The target is an immunity protein 40 domain-containing protein from Bacteroidales.

Target sequence: MKKYYSLMELGIDAYAFPKQQALIIISKLKEKYVPILGGDVYCLNNRLITDSYDSWYCNLEAGETQQHFVERSCLVAKKYIENYPENDIVKKLFSIVTETDIFKYIE

Starting nanobody, numbered sequentially along its chain: EVQLVESGGGVVQPGGSLRLSCAASGFTLSDYPMYWYRQAAGIERELIAAILLYGRLRYVDSVKGRFTISRDNSENTMYLQMNSLRAEDTGLYYCARGSPDTSIVSLRSGQIDSWGQGTLVTVSS

Predicted starting complex, target first:
């Protein structure tokens, strides 16, 4: 599997990542104090990417500091992706939403 | 205090078009995931379109290419442009606000915390 996939076939100007790569990205985002606002799940079946319609969100809570939000949002994303069901036939891809360009953090 | 008011429903012939509006009050639309659902008689409400945080758009397969979700943040209003309408599109159309909770696991099982009262769309010859 590639480390990332373009979503342009779905008309989306973004990338999605297999589970292991997504978890690496989350670790890097946490290290750089970048909150994860949410993400979307896609299906990869024999090179075809389709929308699963599954998503998660993490909103800043009333009274929450930005430091706590970064920690919590990265944890929420990590748990969501780790526990997301997949099988050997239909792999899953995860997009990760941040305020800034995520590619700054993959290298 | 949160209110969602749909409008723009009506009777239209197959192949026609309608534009639905969802006027929101008591919150800022762009801070929440927003959805359009529809309900045909005797059937559960089904998701048809979403405008997610940061402007990401999603459509179920049955409406892709025919329906367009959009919003106008200055009017705090969401829209659903429906083209090439079919008899199977007949139903009550609801706008909905996604829960402000920090862990929404799925759009299909996602928590909706506010619904509009619905606007009726009838596609008949």
């Amino acid at each position: 599997m590639k480390k990332y996939y373009s979503l342009m076939e779905l008309g989306i100007d973004a990338y999605a990542f297999p589970k292991q790569q997504a978890l690496i990205i989350i670790s890097k985002l946490k290290e750089k104090y970048v909150p994860i606002l949410g993400g979307d799940v896609y299906c990869l079946n024999n090179r075809l990417i389709t929308d699963s319609y599954d998503s998660w969100y993490c909103n800043l809570e009333a009274g929450e500091t930005q430091q706590h939000f970064v920690e919590r949002s990265c944890l929420v994303a990590k748990k969501y992706i780790e526990n997301y069901p997949e099988n050997d036939i239909v792999k899953k891809l995860f997009s990760i939403v941040t305020e800034t360009d995520i590619f700054k953090y993959i290298e | 205090e949160v209110q969602l008011v749909e409008s723009g429903g009506g009777v239209v012939q197959p192949g026609g078009s309608l534009r639905l509006s969802c006027a929101a009050s008591g919150f800022t639309l762009s801070d929440y995931p927003m959805y359009w659902y529809r309900q045909a008689a005797g059937i559960e409400r089904e998701l048809i379109a979403a405008i997610l945080l940061y402007g990401r758009l999603r459509y179920v397969d049955s409406v892709k290419g025919r329906f367009t979700i959009s919003r106008d943040n200055s009017e705090n209003t969401m829209y659903l442009q429906m083209n090439s309408l079919r008899a199977e599109d007949t139903g009550l159309y609801y706008c909905a606000r996604g829960s402000p909770d920090t862990s929404i696991v799925s759009l299909r099982s996602g928590q909706i915390d506010s619904w509009g009262q619905g606007t009726l769309v009838t596609v008949s010859s």

All structures and binding effects here were predicted by computer, not measured in a laboratory.

## Y54F and R108W

The first variant combined Y54F in the nanobody's CDR2 loop with R108W in CDR3, and the modelled interaction got weaker. Y54 had rested against target L37, while R108 had hydrogen-bonded to the backbone of target S52. The variant could not be placed reliably on the target, and neither swap could be blamed alone.

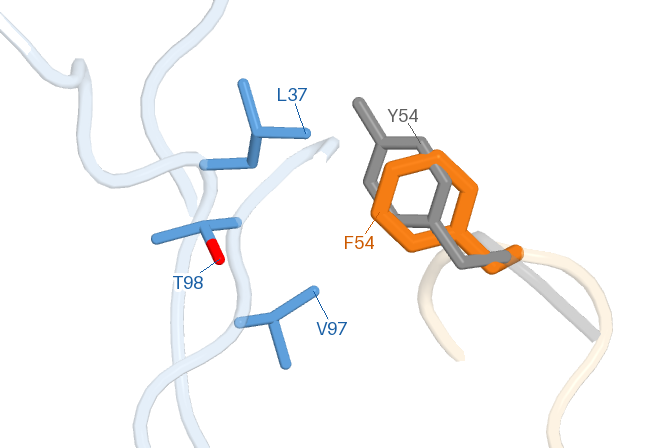
Y54F near target L37, V97 and T98, with the old side chain in gray, the new one in orange and target residues in blue. Here and below, any dashes link polar atoms that lie close in one sampled model; the description keeps to bonds found in a majority of the models.

## L53P and P100G

Pairing L53P in CDR2 with P100G in CDR3 made the modelled interaction much stronger. Proline kept leucine's contact with target Y57, and position 100 only grazed the target before and after.

The gains appeared elsewhere. Binder Y54 now lay against target G38 and hydrogen-bonded to the G39 backbone, and the backbone of binder D31 bonded to target N59, although binder R56 lost touch with target V97. Proline's rigidity may have positioned Y54 better, but the glycine could also have contributed. Both swaps were carried forward in the incumbent, the best design so far.

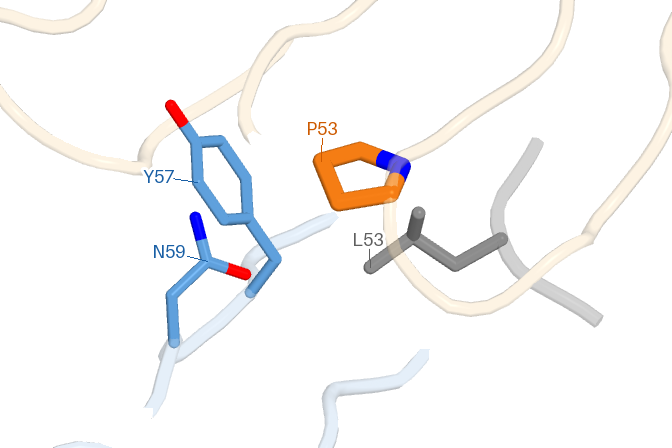
L53P beside target Y57 and N59.

## Y54K and S103F

With Y54K and the CDR3 swap S103F, the modelled interaction became much weaker. The incumbent's Y54 nestled against target strand residues L37, G38, G39, D40, Y57 and V97, hydrogen-bonding to D40, S55 and the G39 backbone. Lysine merely brushed target N59. F103 kept serine's backbone bond to target Y57 and leaned on V76 instead of Y57, so losing the tyrosine seemed the likelier cause.

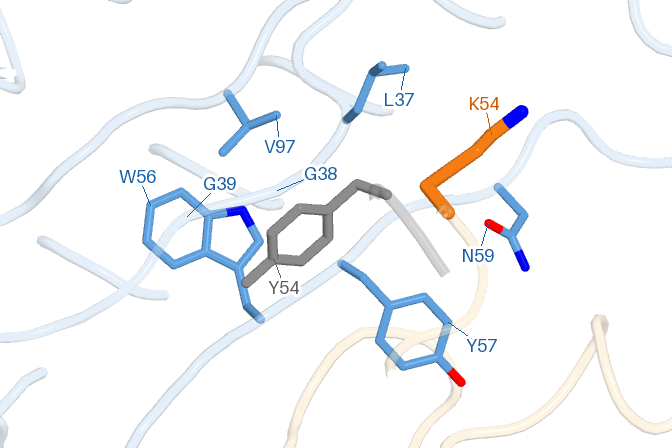
Y54K among target L37, G38, G39, Y57, N59 and V97.

## Y54I

Y54I alone left the modelled interaction much weaker than the incumbent's. Isoleucine still reached target L37, G38 and V97, but made none of tyrosine's hydrogen bonds. A hydrophobic side chain was apparently not enough for a site that accommodated both a flat ring and a polar tip.

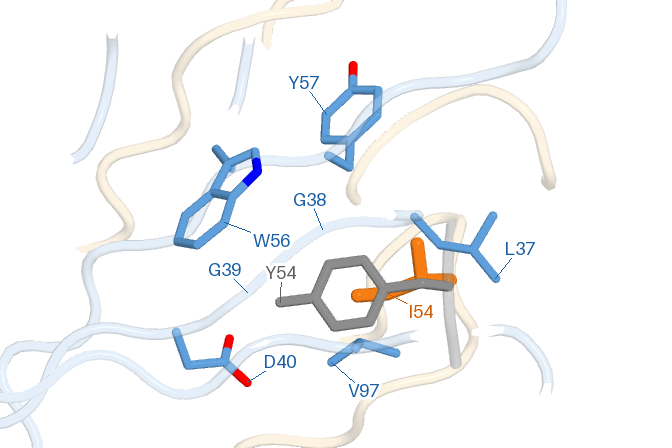
Y54I with target L37, G38, G39, D40 and V97.

## Y54R and S103D

The modelled interaction weakened sharply under Y54R and S103D. Arginine touched target L37 and formed a salt bridge with E99, but gave up tyrosine's other contacts. D103 still engaged target Y57, and binder R56 gained bonds to the backbones of target G39 and W56. These additions seemingly could not replace the tyrosine, though the aspartate may have carried its own cost.

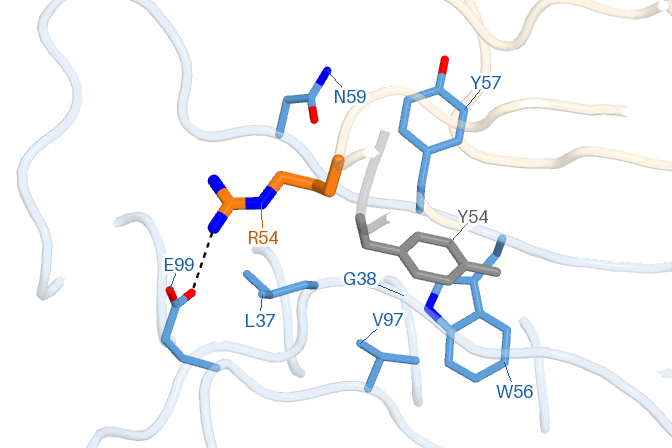
Y54R near target L37, G38, V97 and E99.

## L52N and P53D

Next came the adjacent CDR2 swaps L52N and P53D, which gave a much weaker modelled interaction. L52 had only skimmed target D40 and S55, while P53 had sat against target Y57. No dependable binding geometry emerged. Replacing two nonpolar residues with polar ones may have unsettled the loop or brought unwelcome negative charge toward target D40.

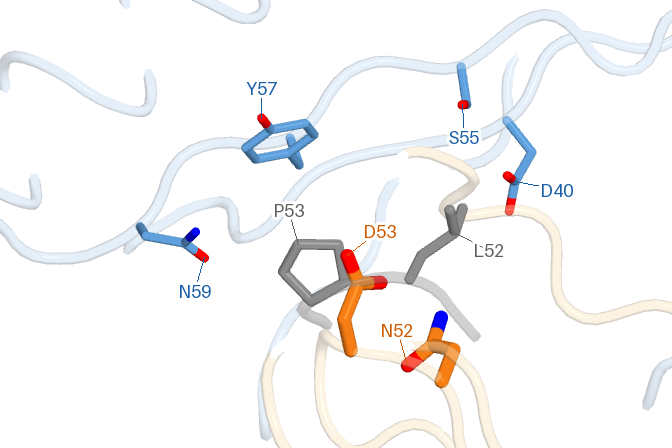
L52N and P53D with target D40, S55, Y57 and N59.

## I104T

I104T, in CDR3, left the modelled interaction essentially unchanged. Threonine lay against Y80 on a target helix just as isoleucine had, though binder S103 lost its packing against target Y57. This contact appeared to tolerate a smaller, more polar branched residue. The incumbent kept I104.

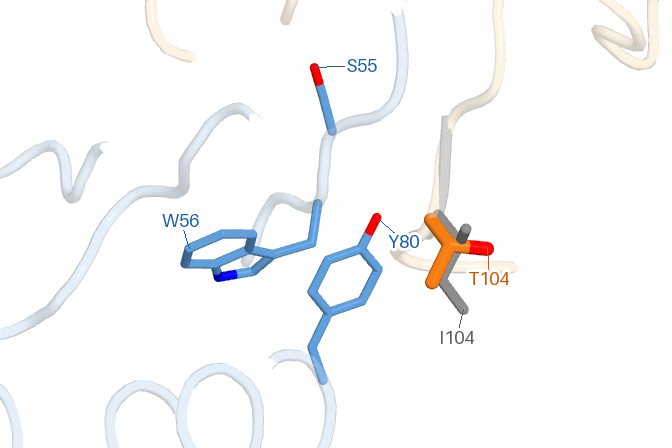
I104T beside target S55, W56 and Y80.

## P53D and R56K

Combining P53D with R56K in CDR2 greatly weakened the modelled interaction. The swaps removed the proline touching target Y57 and the arginine salt-bridged to target D40, and the resulting complex was too uncertain to interpret. Both variants containing P53D fared badly, which cast suspicion on it without clearing the lysine.

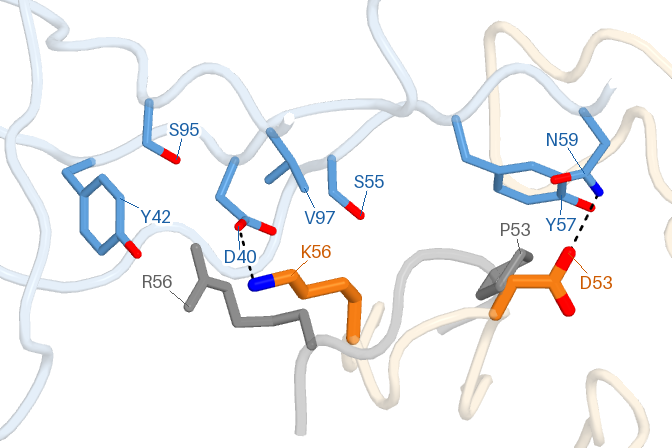
P53D and R56K near target D40, Y42, Y57 and V97.

## R56H

On its own, R56H made the modelled interaction weaker. Histidine offered target D40 a hydrogen bond in place of arginine's salt bridge, consistent with a shorter, mostly neutral side chain. Binder Y54 also lost its packing against target D40 and its bond to S55, suggesting that positions 54 and 56 worked together.

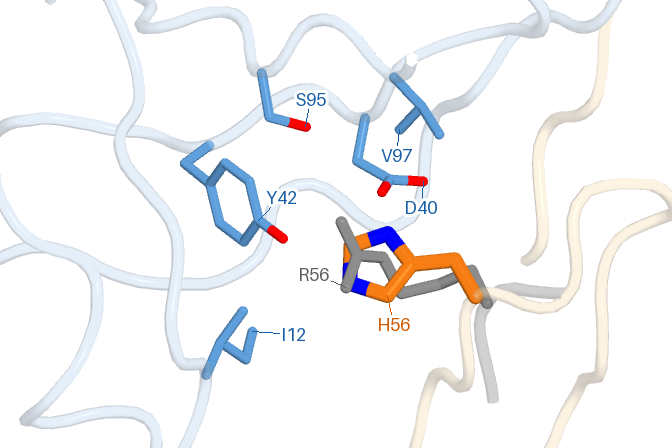
R56H with target I12, D40 and Y42.

## Y54N

A much weaker modelled interaction followed Y54N. Asparagine touched target L37 and V97 but reproduced none of tyrosine's hydrogen bonds. Its amide can form such bonds, so it probably lacked the reach, along with the ring's broad surface.

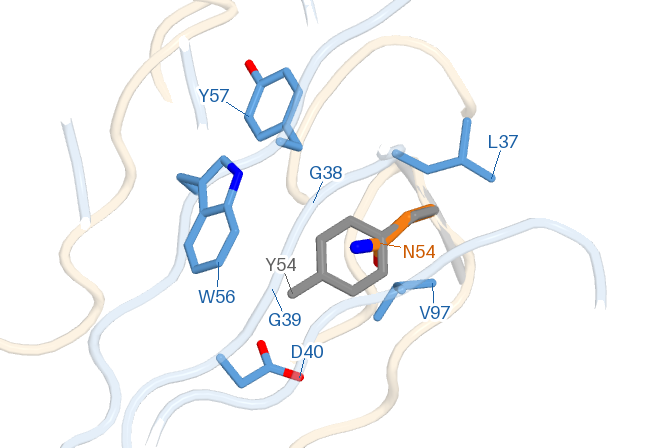
Y54N among target L37, G39, D40, Y57 and V97.

## P53W and S103W

Introducing two tryptophans, P53W and S103W, made the modelled interaction far weaker. Both original residues were small and fitted against target Y57. Bulky rings may have crowded that spot, but the variant had no trustworthy placement in which to check.

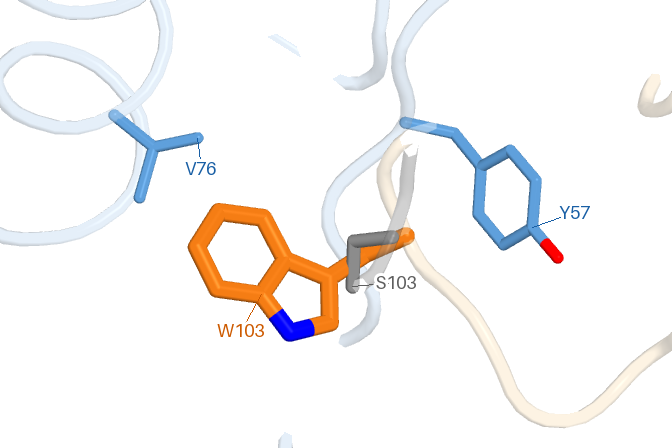
S103W beside target Y57 and V76.

## L107M

The modelled interaction held about steady with L107M in CDR3. Methionine stayed against Y53, in a target loop, but lost leucine's backbone hydrogen bond to it. Meanwhile, binder R58 gained a bond to the backbone of target D54, perhaps offsetting the loss. The swap was not carried forward.

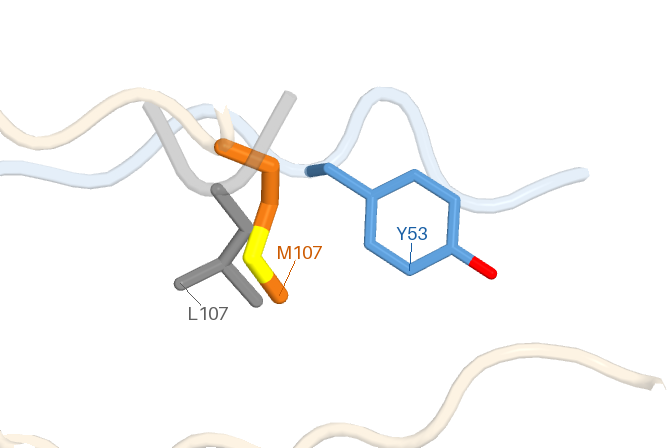
L107M next to target Y53.

## L107F

At the same position, L107F made the modelled interaction stronger. Phenylalanine preserved both the packing and the backbone bond with target Y53, and binder framework residue K64 gained a hydrogen bond to that tyrosine. An aromatic ring may have matched Y53 better than leucine or methionine did. L107F joined L53P and P100G in the incumbent.

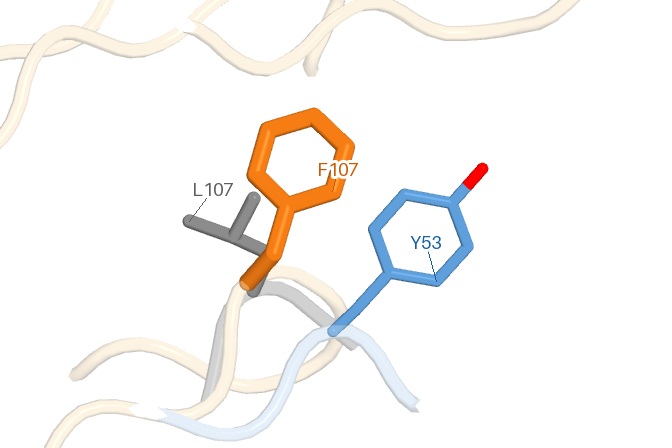
L107F next to target Y53.

## R56W

Against the updated incumbent, R56W produced a much weaker modelled interaction. Tryptophan touched target I12 and D40 and hydrogen-bonded to D40, but could not form a salt bridge. Binder Y54 also lost its packing against target G39 and D40 and its bond to S55. Extra surface seemed a poor trade for charge and a well-seated neighbour.

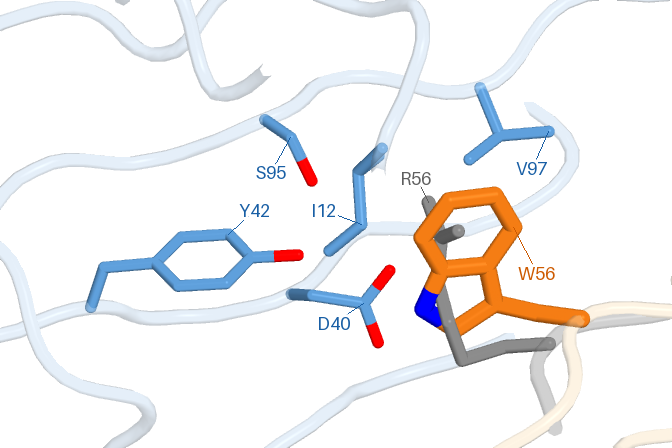
R56W near target I12, D40, Y42 and V97.

## R58Q and R108Q

The modelled interaction got weaker when R58Q in CDR2 accompanied R108Q in CDR3. R58 had formed salt bridges with target D40 and D51 and a hydrogen bond with S55; glutamine retained only the contact with target Y53. Position 108 went from resting on target Y53 to grazing it and S52. Binder R56 picked up a salt bridge to target D51, but Y54 lost packing against target G39. Removing positive charge near the aspartates was a plausible cause, although neither swap was tested alone.

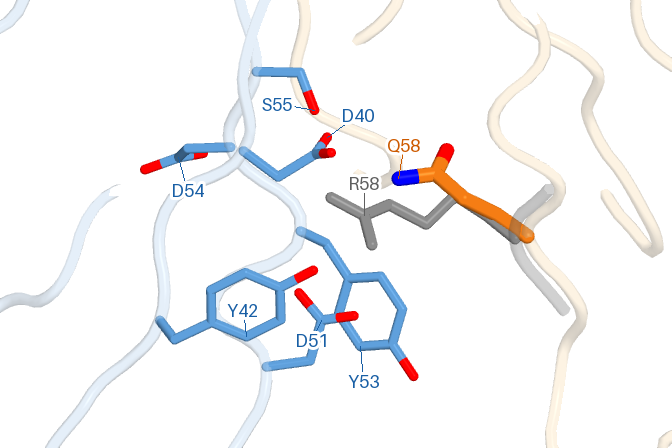
R58Q with target D40, D51, Y53 and S55.

## R56N

R56N weakened the modelled interaction by a wide margin. Like histidine and tryptophan, asparagine hydrogen-bonded to target D40 without forming a salt bridge, again pointing to the value of arginine's charge. The contacts did not explain why histidine had cost less.

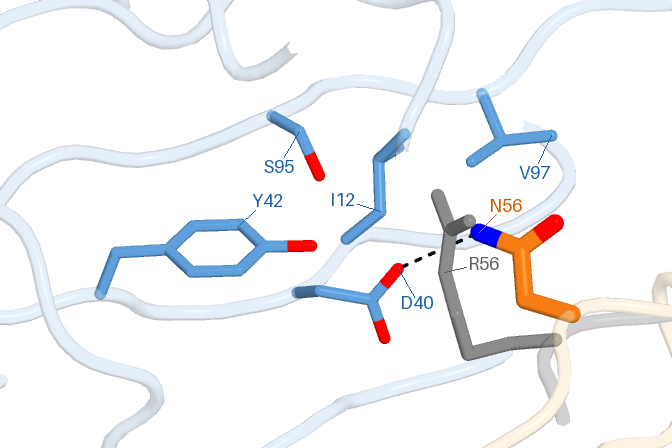
R56N beside target I12, D40 and Y42.

## Y54V and S103I

Together, Y54V and S103I yielded a far weaker modelled interaction. Valine lacked the ring and hydroxyl that Y54 had presented to the target's strands, and isoleucine lacked the hydroxyl with which S103 had bonded to the backbone of target Y57. No reliable arrangement was predicted, though the result matched the other variants that replaced Y54.

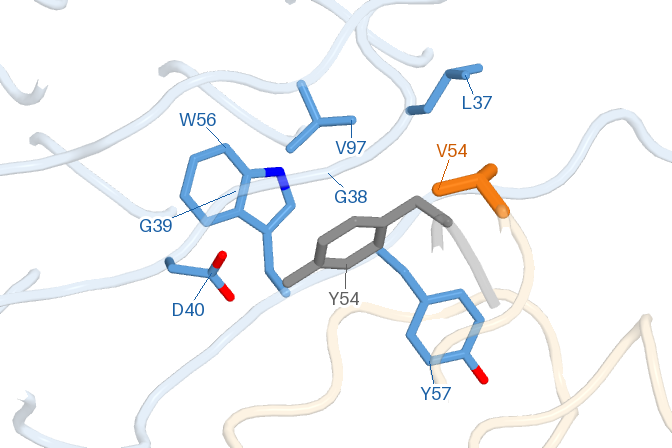
Y54V among target L37, G38, G39, D40, Y57 and V97.

## What the predictions favored

The best design carried L53P, P100G and L107F, and its modelled interaction was much stronger than the starting nanobody's.

Final sequence: EVQLVESGGGVVQPGGSLRLSCAASGFTLSDYPMYWYRQAAGIERELIAAILPYGRLRYVDSVKGRFTISRDNSENTMYLQMNSLRAEDTGLYYCARGSGDTSIVSFRSGQIDSWGQGTLVTVSS

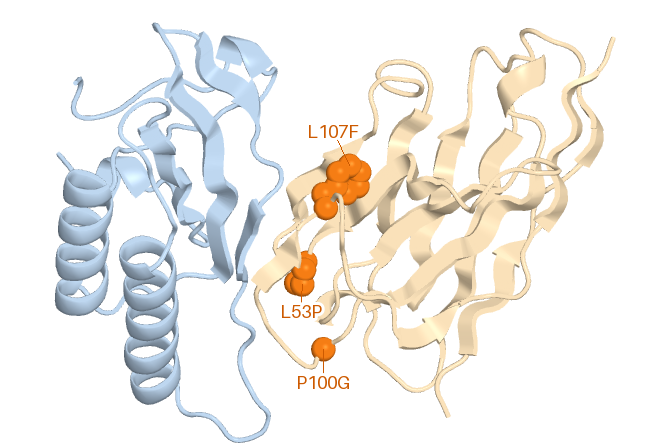
The whole final complex, with the target in pale blue, the binder in pale orange and the side chains changed from the start as orange spheres.

In CDR2, the predictions favored tyrosine at 54, lying across target residues L37 to D40, Y57 and V97 and hydrogen-bonding to G39, D40 and S55. They also favored arginine at 56, and probably at 58, to meet the target's acidic D40 and D51. Proline at 53 and glycine at 100 helped as a pair.

In CDR3, binder T102, S103, V105 and F107 used their backbones to hydrogen-bond along target Y57, S55 and Y53. Aromatic phenylalanine was the best residue tried at 107, while 104 accepted either isoleucine or threonine.

The clearest things to avoid were replacing binder Y54 and trading the R56 salt bridge for a hydrogen bond. Acidic or bulky residues at binder positions 53 and 103 also appeared only in variants predicted to bind much more weakly, though always alongside another swap, so proline and serine remained the safer choices there.